The target was a flavin reductase family protein from Brevibacterium.

Target sequence: MSTAAGRPTTGSSTGRAGAGLPAAGDSRGSAWTVGALGRSRRRTAAPAAAAHEVRMSLAAEDSSAYGDVSETRMRHVMSGFATGVAVVTASTPAGPAGITFQSFTSLSLDPPLISFNPTRTSTTWPRIRRAGRFCVNVLGAEQEHLARIFSRPSGGPAGAAAQFSGVSHRLSELGSPRLSGALAWIECTLEAEYDGGDHTIVVGRVAGMSTVENAGPLLYFRGGYGTFAQH

Starting minibinder sequence: MPEYLKSHKKAMKKMFKAKAKETGGNLKAVEELYEDMIEEAEEVIENTPDKKYKEEIKERLKVLKEAYEEFKKQ

In silico complex, binder last:
């Protein structure tokens, strides 16, 4: 079992939202779509065989750029993995700070751990790290606007505090902002950080949590926001 | 006091209380946290060119100092 013995020092001066989200303020993609369905063609009153062929063609793989593992191709292919959306918030001496992540996940039940992946260039993450405690706000279906607010460059600590203007919140037991209307709140202390290339893998230890039973999640898929419809 | 400064004071006190609990009442550790927080706020002030924002952070620094004094009094 690996043990997080130390914390890497941050040298990054500026940062953006994680690799899985588009640049702040430019997310104008279409509403949630099932992009894999692609090319249904119904130009003819089709017999059953033609309808069968159309369904099979919707599953066709496009391997024309298979070996291209460029940043652009990584973002394109990885965007097909739908996720929830979370905002990680903390109190700092210069005011509250928050960052939107799509990389949030449950990690361990015993001990109770979660993870998420800030870019190494984030200027907000070092301030949350320094606080040593934070809240993960799992966004509900009606909270796309919060996802967008905390995806934008803050312009530094004063701008980060200004992002909270008009954002309803209260303090957690450990002093972190809890965003009103979230689907869930997961209060953490910082447990460990690991190297993840151009990102850091952050592990948080859960100190407390709560959830809302009658709310649906905000989802992120292929650069667009959507909601969950259960079968 | 403006509401955002009242909220800031509450947040700073909660951070001091949490640090004390985490370290089994180690008041030196809380003092070190306080000194780090002061340094962070002063760094932000120095590096903030916009006068309005700079004055806001100065007010937050004053409130941070008040929060620490109140924490020490329990």
């Amino acid at each position: 079992m690996s043990t997080a013995a130390g914390r890497p020092t941050t040298g990054s001066s500026t940062g953006r939202a994680g690799a899985g989200l588009p640049a702040a303020g430019d997310s104008r993609g279409s509403a949630w779509t099932v992009g894999a369905l692609g090319r249904s063609r119904r130009r003819t009153a089709a017999p059953a065989a033609a309808a069968h062929e159309v369904r099979m063609s919707l599953a066709a793989e496009d391997s024309s750029a298979y070996g291209d593992v460029s940043e652009t191709r990584m973002r394109h292919v990885m965007s097909g993995f739908a996720t929830g959306v979370a905002v990680v918030t903390a109190s700092t001496p210069a005011g509250p700070a928050g960052i939107t992540f799509q990389s949030f996940t449950s990690l361990s039940l015993d001990p109770p751990l979660i993870s998420f992946n800030p870019t190494r260039t984030s200027t907000t993450w070092p301030r949350i790290r320094r606080a040593g405690r934070f809240c993960v706000n799992v966004l509900g279906a009606e909270q796309e606007h919060l996802a967008r607010i905390f995806s934008r460059p803050s312009g530094g600590p004063a701008g980060a505090a200004a992002q909270f203007s008009g954002v309803s919140h209260r303090l957690s037991e450990l002093g972190s902002p809890r965003l009103s209307g979230a689907l869930a709140w997961i209060e953490c202390t910082l447990e460990a950080e690991y190297d993840g290339g151009d990102h850091t893998i952050v592990v948080g230890r859960v100190a407390g949590m709560s959830t809302v039973e009658n709310a649906g999640p905000l989802l992120y898929f292929r650069g667009g926001y959507g909601t969950f419809a259960q079968h | 006091m403006p509401e955002y400064l009242k909220s800031h004071k509450k947040a700073m006190k909660k951070m001091f209380k949490a640090k004390a609990k985490e370290t089994g009442g180690n008041l030196k550790a809380v003092e070190e946290l306080y000194e780090d927080m002061i340094e962070e706020a002063e760094e932000v002030i120095e590096n903030t060119p916009d006068k309005k924002y700079k004055e806001e952070i100065k007010e937050r620094l004053k409130v941070l100092k008040e929060a620490y004094e109140e924490f020490k009094k329990q």

Every structure and binding outcome here was predicted by computation, and none was measured.

## Variant 1: positions 14 and 64

The first variant changed binder Lys14 to Arg and Leu64 to Phe, and computed binding went down. Lys14, in helix 1, had rested against target Leu171 and Gly175. Arginine kept those contacts and added hydrogen bonds to the backbone of target Leu171 and Ser172. In helix 3, phenylalanine settled against target Pro93, which leucine had only grazed. Other contacts formed too, but binder Glu40 lost its packing against Pro93. With so much gained, the contacts did not readily explain the decline.

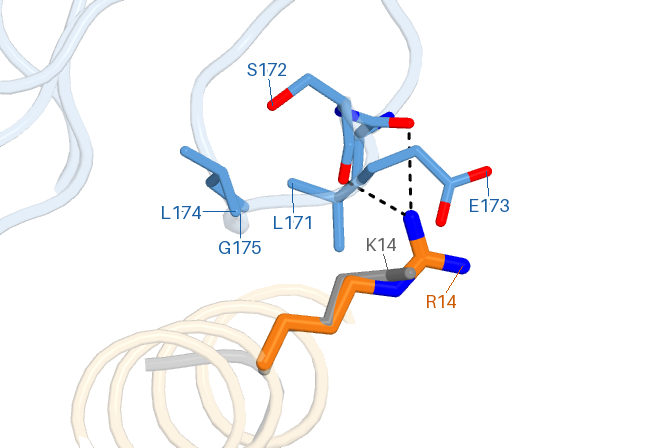
Lys14 to Arg near target Leu171, Ser172 and Gly175, with the old side chain gray, the new one orange and target residues blue. In every panel, a dashed line is a polar contact in that particular model; some don't hold up in repeat predictions, and the text doesn't count them.

## Variant 2: positions 11, 14, 40 and 64

Back on the starting binder, Ala11 to Ile, Lys14 to His, Glu40 to Thr and Leu64 to Met together reduced predicted binding sharply. Ala11 and Lys14 had shared target Leu171, while Glu40, in helix 2, had formed a salt bridge with target Arg130. The variant could not be placed reliably on the target, so its contacts were unknown and no single mutation could be blamed.

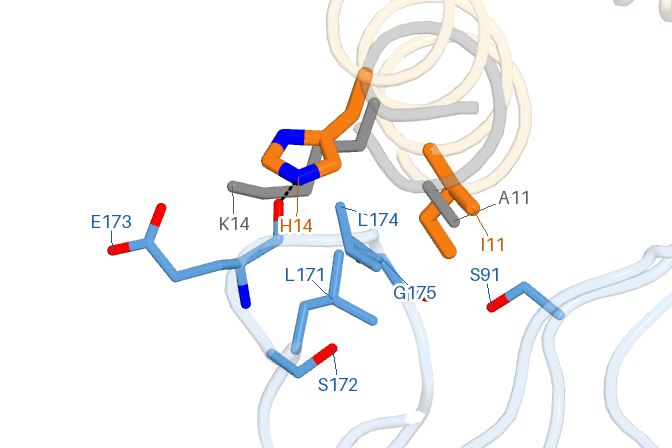
Lys14 to His and Ala11 to Ile, beside target Ser91, Leu171 and Gly175.

## Variant 3: positions 7 and 36

With binder Ser7 to Val and Asp36 to Ser, computed binding fell a long way. Valine only brushed target Leu171, as serine had, and position 36 gave up a marginal contact with target Arg130. Removing a negative charge near that arginine may have mattered, but these small contact changes left so large a drop unexplained.

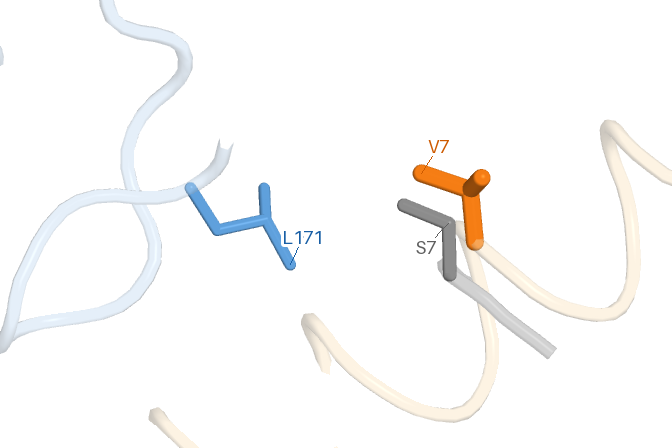
Ser7 to Val, beside target Leu171.

## Variant 4: positions 14 and 15

Pairing Lys14 to Arg with Met15 to Lys was expected to reduce the binder's affinity greatly. Met15 had lain against target Ser91, and no dependable complex emerged after the change. Lysine put a positive charge in place of a hydrophobic side chain near target Arg133, so repulsion was one possible cause, though the accompanying arginine may also have contributed.

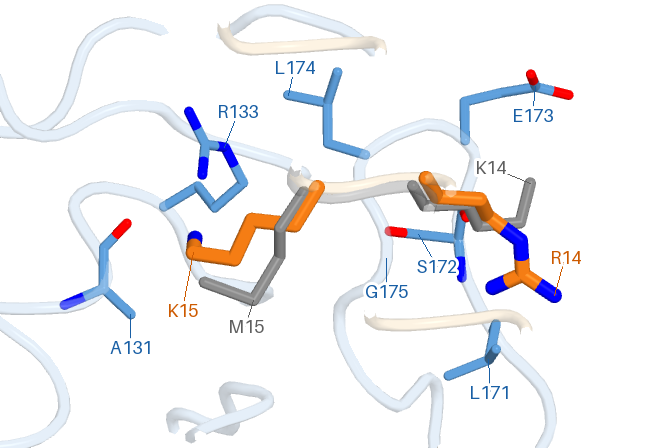
Met15 to Lys and Lys14 to Arg, overlaid on the earlier pose near target Ala131, Arg133 and Leu171.

## Variant 5: positions 12 and 43

Next came binder Met12 to Tyr and Glu43 to His, and predicted binding was much reduced. Met12 had touched target Pro93, and Glu43 had paired with target Arg130. The new arrangement was too uncertain to read. A rigid ring may have fitted less well than flexible methionine, and histidine lacked the negative charge for the salt bridge.

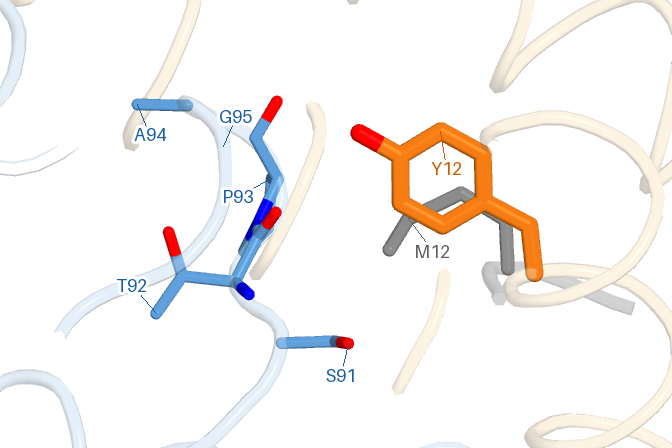
Met12 to Tyr, overlaid on the earlier pose near target Ser91, Thr92 and Pro93.

## Variant 6: positions 18 and 64

Changing binder Ala18 to Thr and Leu64 to Phe sent computed binding steeply down. Ala18 had set its methyl group against target Leu174, where a branched, polar threonine might have been awkward. That remained a guess, since the binder had no reliable placement and position 64 had changed as well.

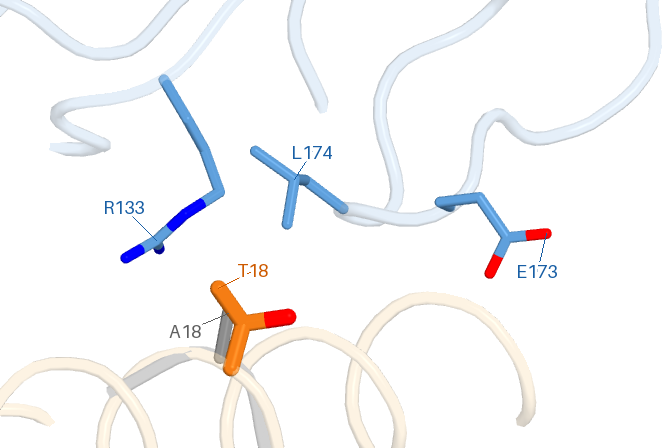
Ala18 to Thr, superimposed on the earlier pose beside target Arg133, Glu173 and Leu174.

## Variant 7: positions 11 and 64

Binder Ala11 to Thr, again with Leu64 to Phe, brought a large loss in predicted binding. Ala11 had sat against target Leu171, and the new contacts could not be established. Both threonine and the earlier isoleucine branch close to the backbone, which takes room and suits a helix less well than alanine. Neither, however, was tested alone.

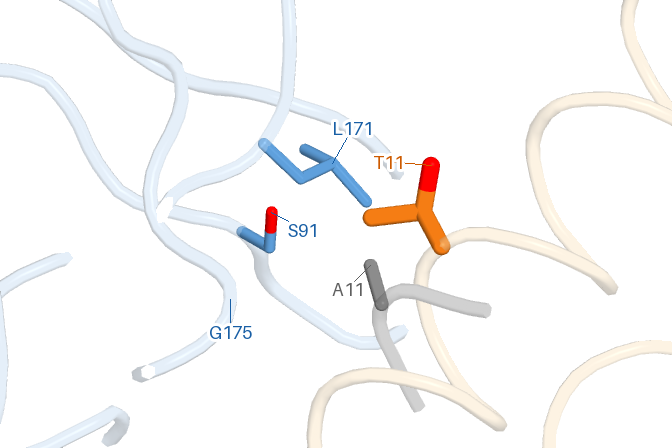
Ala11 to Thr, with target Ser91, Leu171 and Gly175.

## Variant 8: positions 22 and 60

When the binder took Glu22 to Gln and Arg60 to Ser, computed binding dropped heavily. Glu22 had made a salt bridge with target Arg133, and Arg60, in helix 3, had lain along target Ala94 and Gly95. No trustworthy structure showed what replaced them. Glutamine removed a charge and serine removed both charge and reach, so either could have been costly.

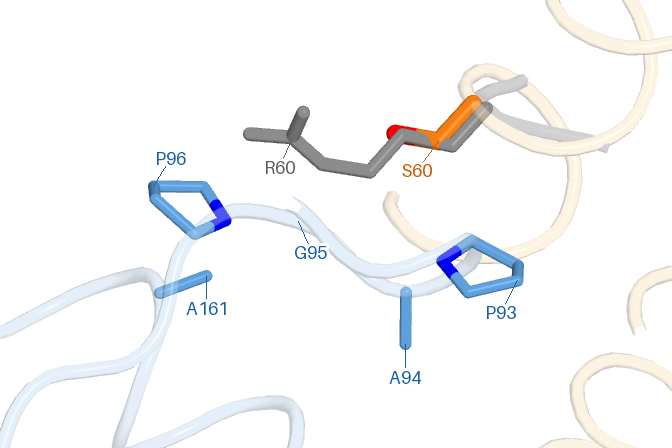
Arg60 to Ser, overlaid on the earlier pose near target Ala94, Gly95 and Pro96.

## Variant 9: positions 14 and 60

Binder Lys14 to Arg combined with Arg60 to Glu was expected to reduce affinity severely. The original residues had touched separate patches, around target Leu171 and Ala94, and the variant found no convincing position. Glutamate, like serine, may have been too short to cover the Ala94 loop, although its effect could not be separated from that of Arg14.

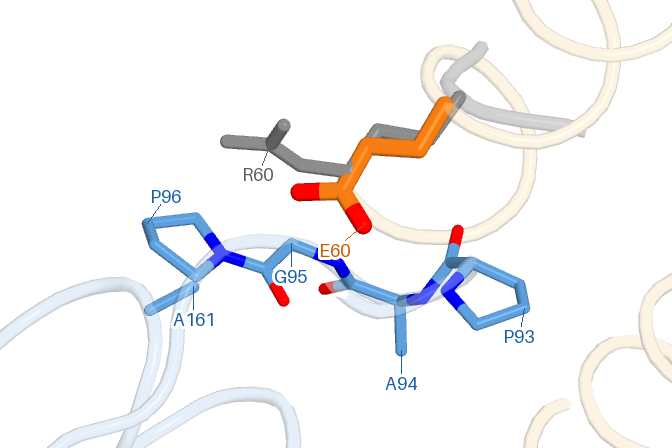
Arg60 to Glu, superimposed on the earlier pose near target Ala94, Gly95 and Ala161.

## Variant 10: positions 12 and 40

After binder Met12 to Trp and Glu40 to Phe, predicted binding was far lower. Both original residues had leaned on target Pro93, with Glu40 also bridging to target Arg130. The modelled complex was unreliable, but two bulky rings could plausibly have crowded the proline's loop. The starting sequence remained the best design so far.

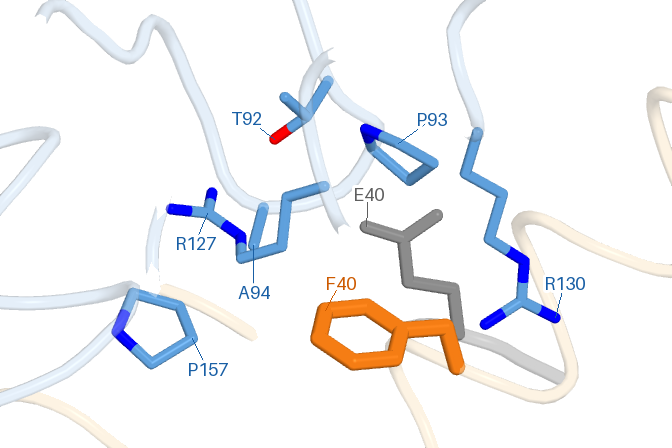
Glu40 to Phe, overlaid on the earlier pose beside target Pro93, Arg127 and Arg130.

## Variant 11: positions 14 and 37

Binder Lys14 to Leu and Met37 to Tyr improved predicted binding. Leucine retained the contacts with target Leu171 and Gly175, and tyrosine, in helix 2, took over methionine's place against target Pro93. Elsewhere, binder Lys10, Met12 and Ala18 gained contacts with target Leu171, Ser91 and Arg133, respectively. Leucine probably suited its nonpolar patch better than lysine, arginine or histidine, though the credit belonged to the pair. Both mutations were carried forward.

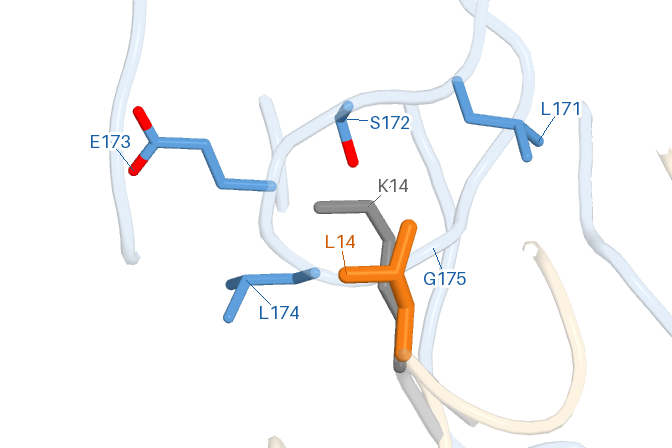
Lys14 to Leu, beside target Leu171, Leu174 and Gly175.

## Variant 12: positions 7 and 40

Adding Ser7 to Gln and Glu40 to Ile to that binder made computed binding go up. The longer glutamine packed against target Leu171, which serine had scarcely reached. Isoleucine surrendered the salt bridge to target Arg130 but still touched that residue and Pro93. Binder Tyr37 now also met target Ala131 and hydrogen bonded to its backbone.

A charge at position 40 was therefore dispensable here. Isoleucine may have offered a better balance of size and hydrophobicity than threonine or phenylalanine, though each came with different companions. Both mutations joined the best design so far.

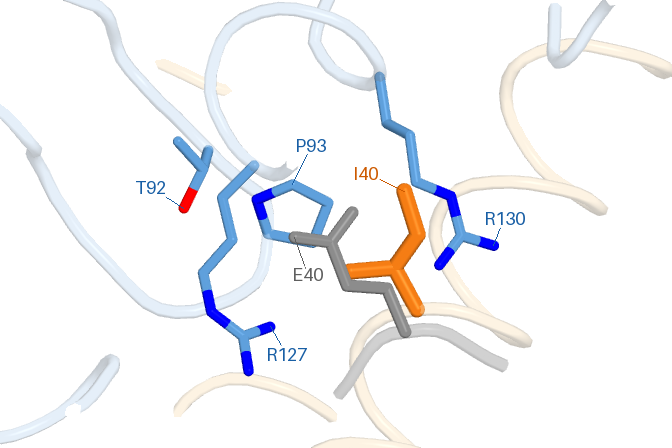
Glu40 to Ile, with target Thr92, Pro93 and Arg130.

## Variant 13: positions 21 and 22

With binder Lys21 to Arg and Glu22 to Leu, predicted binding was greatly reduced. Lys21 had made no consistent contact, whereas Glu22 had paired with target Arg133. Losing that salt bridge seemed the likelier cause, but the variant's placement was too doubtful to check. Neither mutation was kept.

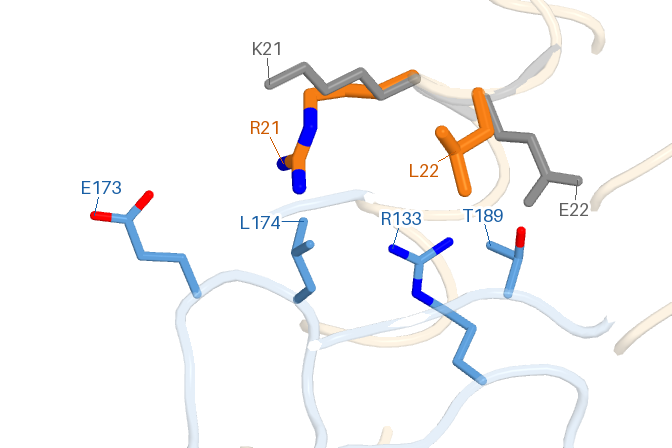
Glu22 to Leu and Lys21 to Arg, overlaid on the earlier pose near target Arg133, Glu173 and Thr189.

## Variant 14: positions 15, 20, 53 and 57

Together, binder Met15 to Ser, Ala20 to Tyr, Tyr53 to Phe and Ile57 to Val were expected to enhance affinity. In helix 3, phenylalanine kept tyrosine's contact with target Ala158 and added Pro157, a nonpolar pair that may have suited a ring without a hydroxyl. Valine stayed against target Ala94, and position 20 made no lasting contact before or after.

Met15 had by then touched target Ser91, Ala131, Arg133 and Gly175, but serine merely skimmed Arg133 and Leu174. Binder Met12 also lost its packing against target Thr92 and Pro93. The contacts thus explained the gain only partly. All four mutations were retained.

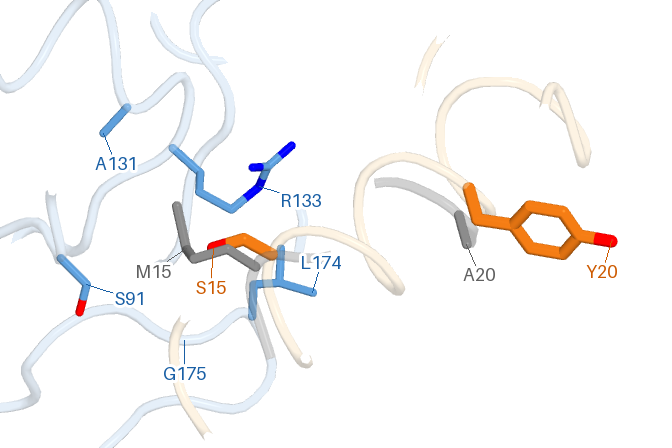
Met15 to Ser and Ala20 to Tyr, with target Ser91, Arg133 and Leu174.

## Variant 15: positions 22 and 33

Binder Glu22 to Trp and Leu33 to Asp lowered computed binding. Tryptophan lost the salt bridge to target Arg133 and only grazed target Thr189. Aspartate, in helix 2, formed its own bridge to Arg133, which leucine had hardly touched. Binder Ser15 gained a hydrogen bond to that arginine, while binder Ala18 lost contact with it. The replacement bridge may explain why this decline was milder than in the other variants lacking Glu22. The mutations were discarded.

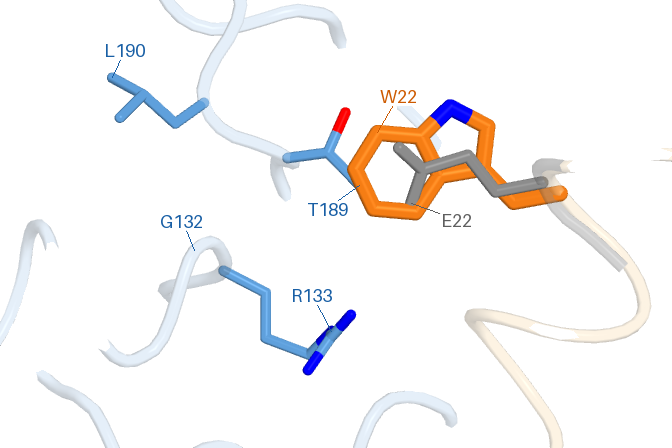
Glu22 to Trp, beside target Arg133 and Thr189.

## The resulting design

Variant 14 was the best overall, with predicted binding far above that of the start. It carried Ser7 to Gln, Lys14 to Leu, Met15 to Ser, Ala20 to Tyr, Met37 to Tyr, Glu40 to Ile, Tyr53 to Phe and Ile57 to Val.

Final sequence: MPEYLKQHKKAMKLSFKAKYKETGGNLKAVEELYEDYIEIAEEVIENTPDKKFKEEVKERLKVLKEAYEEFKKQ

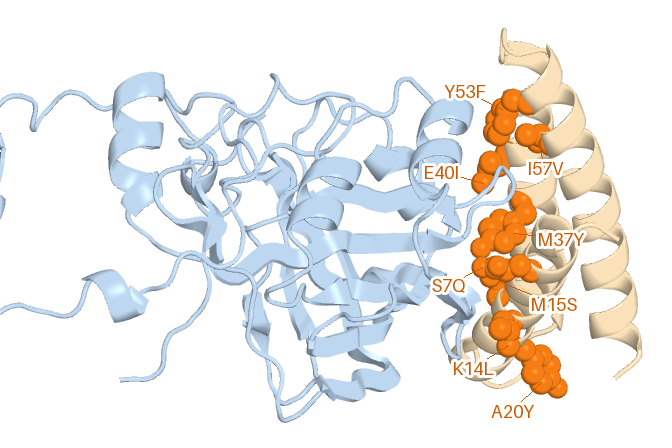
The whole final complex, with the target pale blue, the binder pale orange and side chains that differ from the start as orange spheres.

So what did this target want? Along target Leu171, Leu174 and Gly175, the predictions favored a largely nonpolar face on binder helix 1, with leucine at 14 and small alanines at 11 and 18. Beside these, binder Gln7 hydrogen bonded to target His169. Around the target loop from Pro93 to Gly95, they favored binder His8, Tyr37, medium-sized aliphatic residues at 40, 44 and 57, and a long arginine at 60, with Phe53 covering target Pro157 and Ala158. They also favored acidic partners for the target's arginines: binder Glu22 for Arg133, and binder Asp36 and Glu43 for Arg130.

The predictions disfavored variants that removed those acids or Arg60, put branched residues at 11 or 18, placed large rings at 12 or 40, introduced arginine or histidine at 14 or lysine at 15, or replaced Leu64. Because every mutation came with at least one other, these preferences remained inferences from combinations.